Scientist: The target is L-rhamnose mutarotase: MQRMGMVIGVKPEMIAEYKRLHAAVWPEVLALISESNIRNYTIFLREPENLLFGYWEYHGSDFSADMAKIAASPKNQEWWSFTIPCQQPLESRKEGEWWAMMEETFHLD

The starting minibinder is: RELTEEEEAFVDKAIKVLGMLPFYPPNLNREQYVEYYFRQIEEGGEPDLYSFVKFVLDEAEKQ

In silico complex, binder last:
């Protein structure tokens, strides 16, 4: 099992839309996330800095296959077409990142 | 060799999709993605989004 933390900005004018979208995530998207061995997927919003902090736990055995399944899903791509315009990538992100990945510095079961 | 217009669109879509994943996508520029595209085809891979994305992620894991 792998814990992954990530952060991205959210456009202030899109916060209400972002919350609306995530109050009723499409069932096919929810099923895809579960079928890709992702558990405890949580997104926190911090205002006034306008940051989204994502966290999930990956329980699968083939991360590349599970991520490829998500990325190749037309329904998920349609879902992303609504969520991505709300997001504002950080300037400090590594090349190729959309969400900036965060280092785990502490864990207690 | 030069990519066809359809192949250019496919690679651009794959890069966009890979860059949207909330974890660490491969730290590759466009020229490197094009190189991976040709390598996958040379290795007999299927030219679909799932197969290409998986190929790229598998190759990045070898680092």
């Amino acid at each position: 099992m792998q814990r992954m933390g990530m952060v991205i900005g959210v456009k202030p004018e899109m916060i209400a839309e972002y919350k609306r979208l995530h109050a009723a995530v499409w069932p096919e998207v929810l099923a895809l996330i579960s079928e890709s061995n992702i558990r405890n997927y949580t997104i926190f919003l911090r205002e006034p800095e306008n940051l989204l902090f994502g966290y999930w736990e990956y329980h699968g055995s083939d991360f590349s296959a599970d991520m490829a399944k998500i990325a190749a899903s037309p329904k998920n791509q349609e879902w992303w077409s609504f969520t991505i315009p709300c997001q504002q990538p950080l300037e400090s992100r590594k090349e190729g990142e959309w969400w900036a990945m965060m280092e785990e510095t502490f864990h207690l079961d | 060799r030069e990519l066809t217009e359809e192949e250019e669109a496919f690679v651009d879509k794959a890069i966009k999709v890979l860059g949207m994943l909330p974890f660490y996508p491969p730290n590759l520029n466009r020229e490197q993605y094009v190189e991976y595209y040709f390598r996958q085809i040379e290795e007999g891979g299927e030219p679909d989004l799932y197969s290409f994305v998986k190929f790229v992620l598998d190759e990045a894991e070898k680092q």

All structures and outcomes here are computed predictions, with nothing measured.

True or false: with Lys54Thr in helix 3, the binder is predicted to bind less well than the starting design.

Colleague: True, predicted binding is weaker. Lys54 forms a salt bridge with the target's Asp62 and lies against its Ser64 and Ala65. Threonine is short and uncharged, so it probably cannot replace those contacts, though the mutant has no reliable pose to inspect. The starting design remains the current lead.

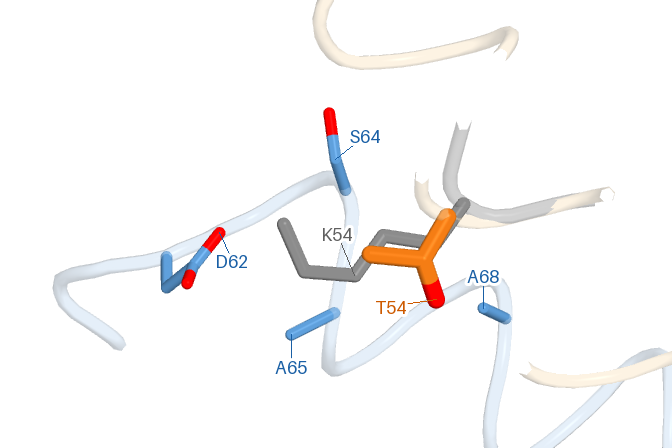
Lys54Thr, with the old side chain in gray, the new one in orange, and target Asp62, Ser64, Ala65 and Ala68 in blue. In every panel, a dashed line is a polar contact in that particular model; some don't hold up in repeat predictions, and the text doesn't count them.

Scientist: Would Gly19Val, in helix 1, be worth keeping?

Colleague: Not especially; predicted binding barely changes. Gly19 grazes the target's loop at Gly96, Glu97 and Trp98. Valine only brushes Gly96 and Trp98, so its added bulk finds little to grip. Glycine stays.

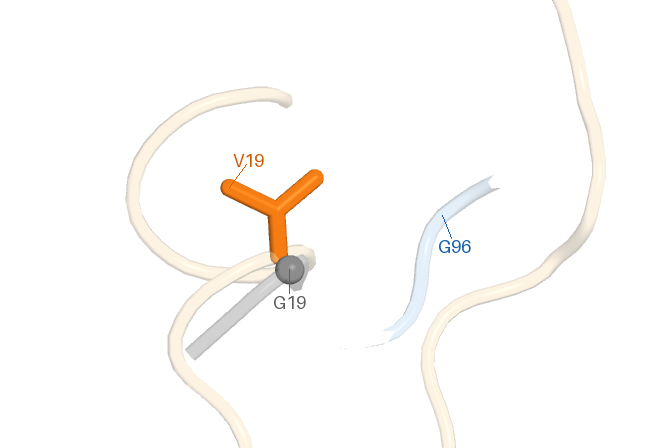
Gly19Val beside target Gly96.

Scientist: True or false: Val17Ile, also in helix 1, would cost some binding.

Colleague: False; modelled binding is retained, without a gain to carry forward. Both branched hydrophobic residues rest against target Ala71 and Gln77. Elsewhere, the binder's Leu21 and Tyr24 gain contacts while Phe23 and Pro25 lose some, which may even out.

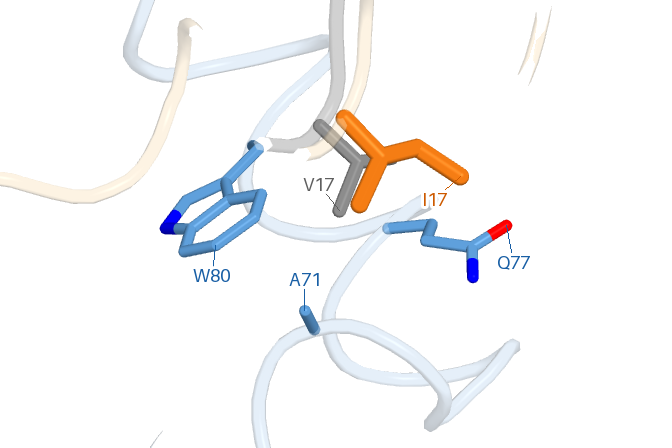
Val17Ile with target Ala71, Gln77 and Trp80.

Scientist: True or false: with Lys54Asp, predicted binding falls short of the current lead's.

Colleague: True, it is expected to bind less well. A negative charge replaces the positive one that pairs with target Asp62. Repulsion is plausible, but the mutant's placement is too uncertain to confirm it.

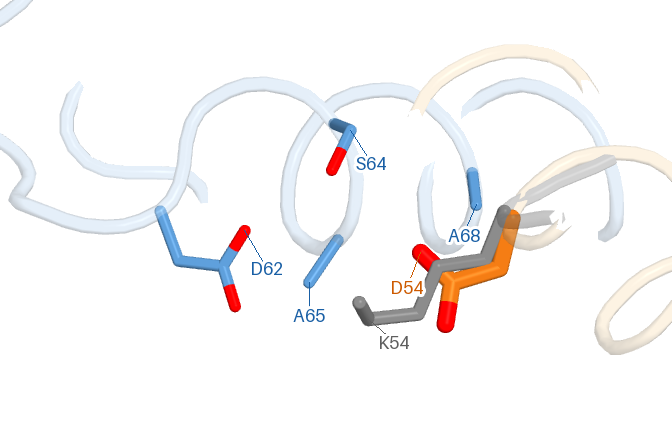
Lys54Asp near target Asp62, Ser64 and Ala65.

Scientist: Would Pro22Lys and Tyr24Trp in the binder's loop, with Leu57Pro in helix 3, be worth adopting?

Colleague: No, predicted binding declines sharply, leaving no dependable pose. In the current lead, Pro22 nestles against target Met6, Trp56 and Trp99, Tyr24 skims target Met101, and Leu57 meets target Ser64. A charge among hydrophobic residues, a larger ring or a helix-breaking proline could each hurt, and their effects cannot be separated.

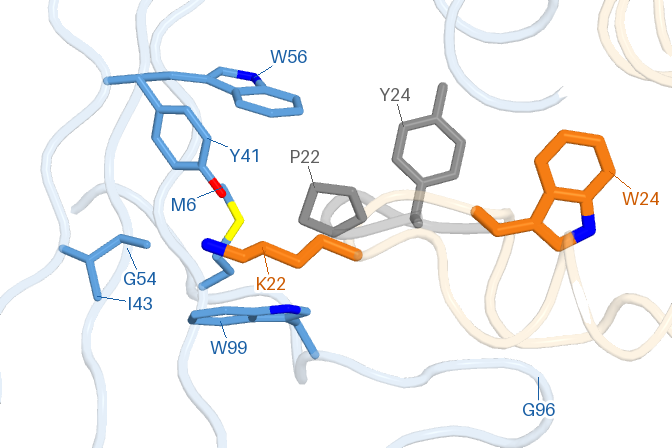
Pro22Lys and Tyr24Trp, laid onto the earlier design's pose, with target residues including Met6, Trp56 and Trp99.

Scientist: True or false: Tyr24Phe with Lys54Ile would cost some binding.

Colleague: True, some binding is lost in the prediction, and the pose is uncertain. Tyr24 has only a glancing contact with target Met101, whereas Lys54 supplies the salt bridge. I suspect the missing charge more than the missing hydroxyl, but this pair isolates neither.

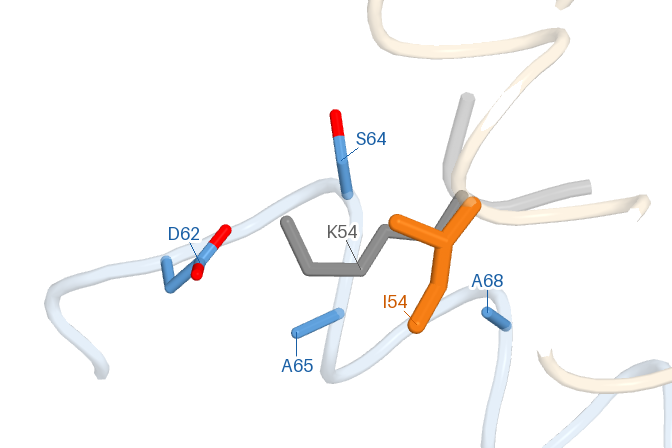
Lys54Ile near target Asp62, Ser64 and Ala65.

Scientist: True or false: with Lys54Val alone, the binder no longer matches the current lead.

Colleague: True, modelled binding is weaker. Valine loses the salt bridge to target Asp62 and scarcely reaches Ser64, Ala65 and Ala68. The binder's Leu21 gains target Ala71, while its Phe23 loses target Met101. A short hydrophobic side chain seems a poor replacement for lysine's reach and polar tip.

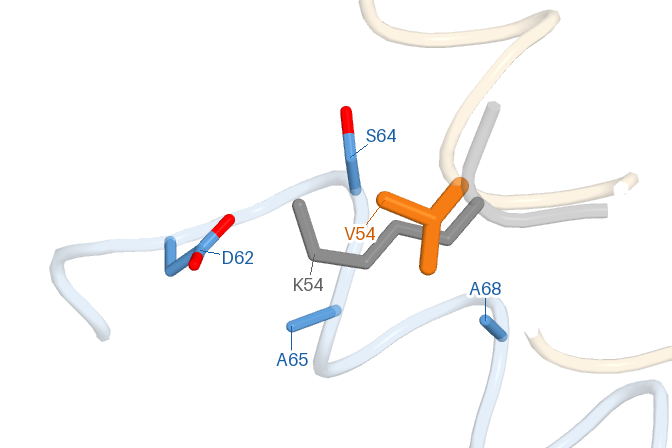
Lys54Val with target Asp62, Ser64, Ala65 and Ala68.

Scientist: If Tyr50Phe were adopted in helix 3, would it be worth keeping?

Colleague: Not especially; computed binding hardly moves, so tyrosine stays. Both rings lie against target Ala68 and Lys69, and phenylalanine also reaches Ala65. The ring appears to do the work, with little need for the hydroxyl.

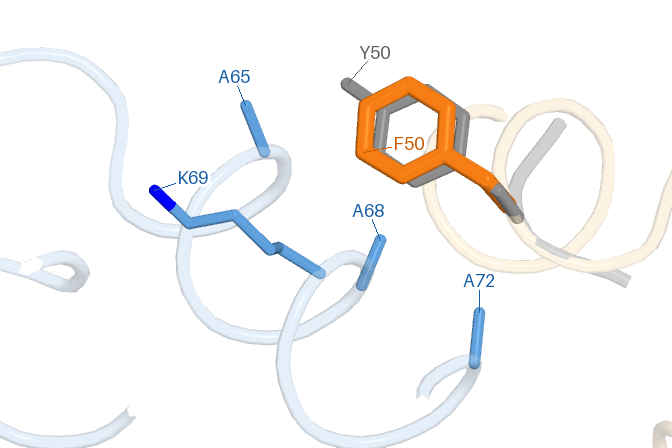
Tyr50Phe with target Ala65, Ala68, Lys69 and Ala72.

Scientist: True or false: Pro22Met would sacrifice some binding.

Colleague: False; predicted binding holds. Methionine occupies the same hydrophobic patch as proline, formed by target Met6, Trp56 and Trp99, which suggests that proline's rigidity is dispensable. Extra contacts from the binder's Leu21 and Tyr50 bring no clear benefit, and the current lead stands.

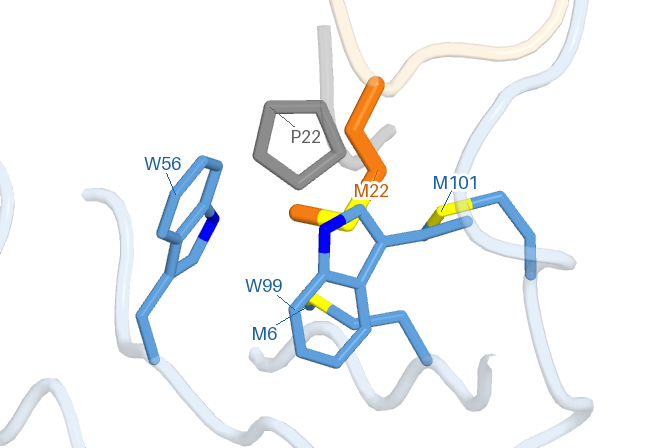
Pro22Met with target Met6, Trp56, Trp99 and Met101.

Scientist: True or false: Val17Ser leaves predicted binding below the current lead's.

Colleague: False; it is predicted to bind better. Valine rests against target Ala71 and Gln77, whereas serine hydrogen-bonds to Gln77, and a small hydroxyl plausibly suits that amide. The binder's Met20 and Leu21 gain target Trp98 and Ile70, respectively, although its Phe23 loses target Met101 and Lys54 loses its salt bridge. This mutant becomes the current lead.

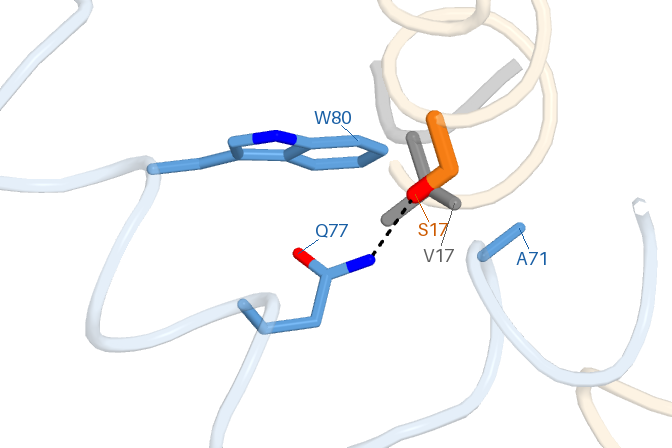
Val17Ser with target Ala71, Gln77 and Trp80.

Scientist: Would Lys16Met in helix 1, together with Pro26Ala in the loop, be worth keeping?

Colleague: Yes, modelled binding improves, and both carry forward. Lys16 hardly reaches target Ile84, while methionine settles against Ile84 and Trp98, a hydrophobic match. The binder's Gly19 gains a backbone-to-backbone hydrogen bond with target Trp99, and its Pro22 gains target Met4 and Met101, though its Pro25 loses target Glu97. Position 26 makes no steady contact either way, but it could affect the loop's shape, so methionine cannot take sole credit.

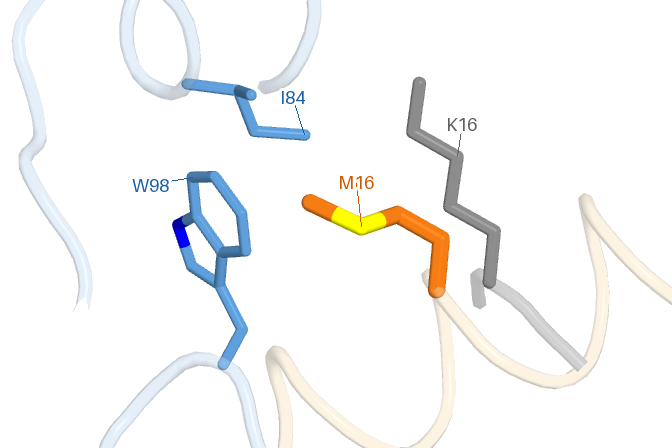
Lys16Met with target Ile84 and Trp98.

Scientist: True or false: Lys13Arg and Ser17Met in helix 1, plus Leu49Tyr in helix 3, would cost binding.

Colleague: True, and the predicted loss is large. Position 13 goes from touching target Gln77 to hydrogen-bonding with it, while position 17 trades its hydrogen bond for packing against target Gln77 and Trp80. Position 49 keeps target Ala72 but loses Ala71. The binder also loses Met16's hydrophobic contacts and Gly19's bond to target Trp99. Perhaps the larger side chains displace helix 1, but no single substitution can be blamed.

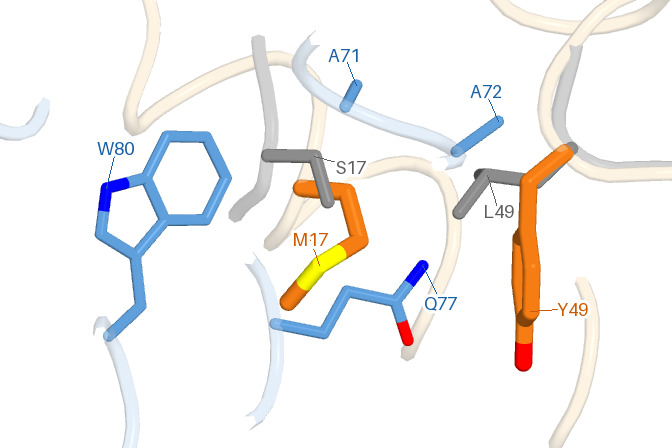
Ser17Met and Leu49Tyr with target Ala71, Ala72, Gln77 and Trp80.

Scientist: True or false: with Lys54Met, the binder falls behind the current lead.

Colleague: True, it is expected to bind less well. Methionine preserves the packing against target Ser64 and Ala65, but loses the hydrogen bond that Lys54 now makes to Ser64. A new backbone bond between binder Asn27 and target Glu95 does not compensate. Lysine's amino group seems to matter even without the salt bridge.

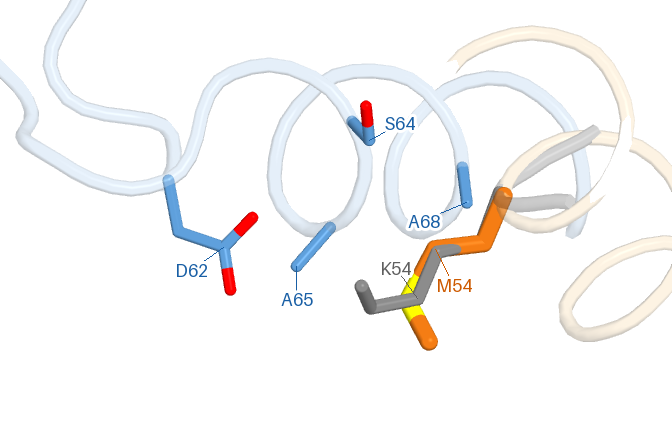
Lys54Met near target Asp62, Ser64 and Ala65.

Scientist: Would Gly19Arg be worth adopting?

Colleague: No, computed binding drops steeply. Gly19 now makes backbone hydrogen bonds with target Trp98 and Trp99. Arginine loses these and brings its positive charge near target Arg93. Other contacts shift too, with binder Met16 leaving target Trp98. Repulsion and disrupted backbone pairing probably both contribute.

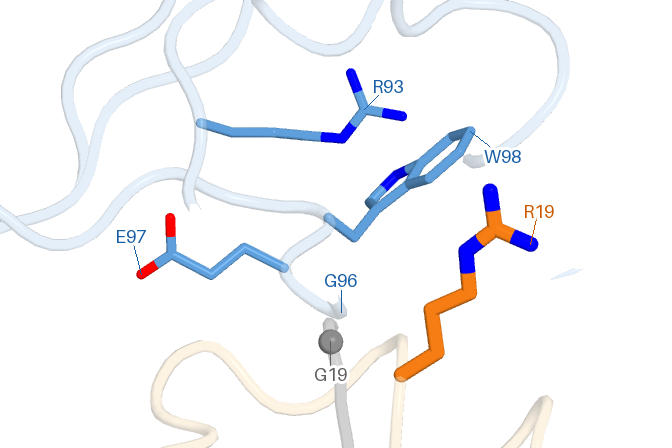
Gly19Arg with target Arg93, Gly96, Glu97 and Trp98.

Scientist: True or false: Tyr50Ile with Leu57Asn would give up some binding.

Colleague: True, much of the predicted binding is lost, and no trustworthy pose emerges. In the current lead, Tyr50 covers target Ala68, Lys69 and Ala72, and Leu57 meets target Ser64 and Met67. Removing the ring and making position 57 polar may undermine helix 3's packing, though their shares are unknown.

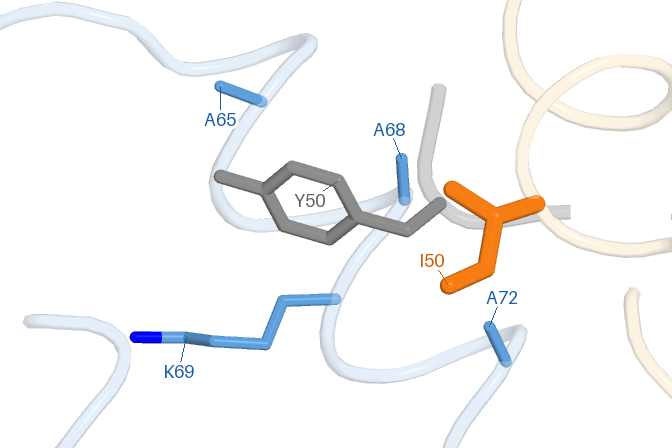
Tyr50Ile with target Ala68, Lys69 and Ala72.

Scientist: True or false: with Pro22Gly, predicted binding is no longer as good as the current lead's.

Colleague: False; predicted binding is better, and this becomes the current lead. Proline sits against target Met4, Met6, Trp56 and Met101, whereas glycine only skims that patch. Meanwhile, binder Ser17 gains target Ala71 and Trp80. The contacts at position 22 don't explain the gain; a more flexible loop may let helix 1 seat better.

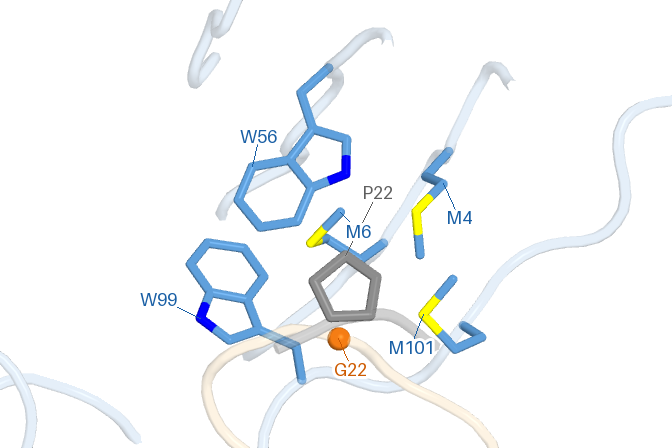
Pro22Gly with target Met4, Met6, Trp56, Trp99 and Met101.

Scientist: Would Met20Gln, in helix 1, be worth keeping?

Colleague: Not especially; modelled binding is about the same, so methionine stays. Glutamine keeps target Trp80 and Ile84 and exchanges packing against Trp98 for a hydrogen bond to Gln87. Binder Gly19 also loses its backbone bond to target Trp98, so gains and losses may cancel.

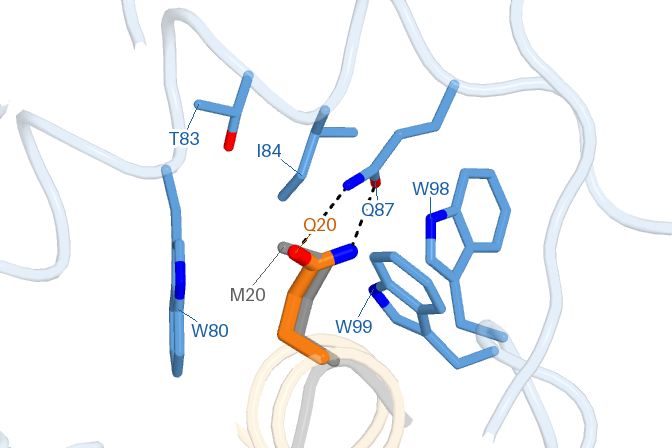
Met20Gln with target Trp80, Ile84, Gln87 and Trp98.

Scientist: True or false: Leu21Gly in helix 1, with Tyr24Thr and Leu57Ile, would cost some binding.

Colleague: False; the mutant gains predicted binding, and all three are kept. Position 21 gives up packing against target Met67, Ile70 and Trp80, only brushing Trp56 and Trp80. Thr24 rests against target Glu97, which tyrosine merely grazes, and Ile57 adds target Phe63 to Ser64 and Met67. Among other shifts, binder Met20 gains a backbone hydrogen bond to target Trp99, while binder Gly19 loses its bond to Trp98. The new contacts may outweigh the losses, but no substitution is isolated.

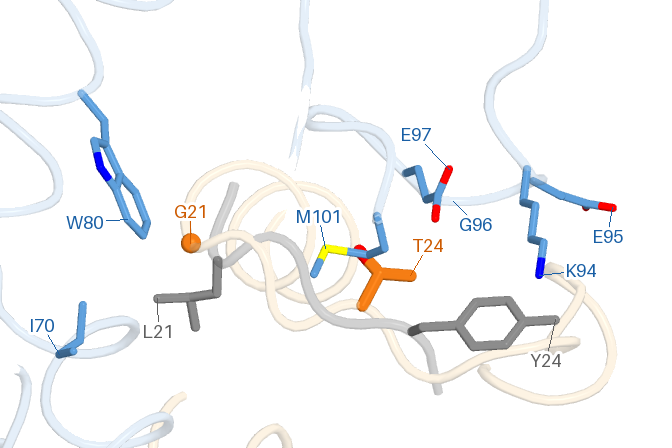
Leu21Gly and Tyr24Thr with target residues including Ile70, Trp80 and Glu97.

Scientist: Which design is best overall?

Colleague: That mutant, which has a confidently modelled interface and is predicted to bind far better than the start. It carries Lys16Met, Val17Ser, Leu21Gly, Pro22Gly, Tyr24Thr, Pro26Ala and Leu57Ile.

Its sequence is: RELTEEEEAFVDKAIMSLGMGGFTPANLNREQYVEYYFRQIEEGGEPDLYSFVKFVIDEAEKQ

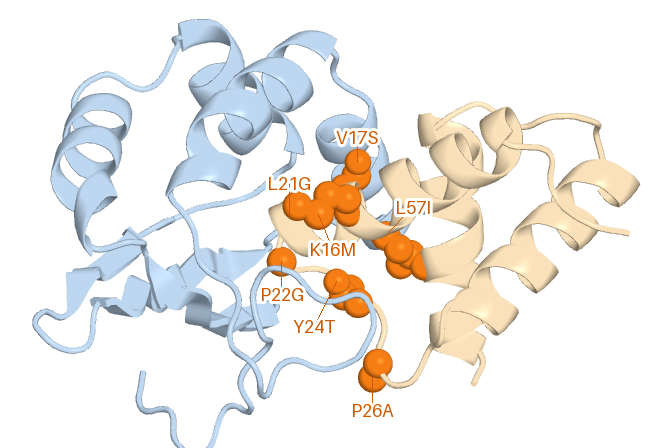
The final complex, with the target in pale blue, the binder in pale orange, and side chains that differ from the start as orange spheres.

Scientist: What does this target want from a binder?

Colleague: On helix 1, the predictions favor a small hydrogen-bonding residue at 17 for target Gln77, and glycine at 19, whose backbone pairs with target Trp99. Methionines at 16 and 20 cover the target's Trp80, Ile84 and Trp98 patch, though glutamine also serves at 20. In the loop, they favor glycine at 22, with Phe23 against target Phe63 and Met67.

On helix 3, they favor an aromatic ring at 50 over target Ala68 and Lys69, lysine at 54 for polar contact with target Ser64 or Asp62, and probably a hydrophobic residue at 57. They argue against arginine at 19 and against short, acidic or hydrophobic replacements for Lys54. Lysine at 22, methionine at 17, and proline or asparagine at 57 are also suspect, though each appears only alongside other substitutions.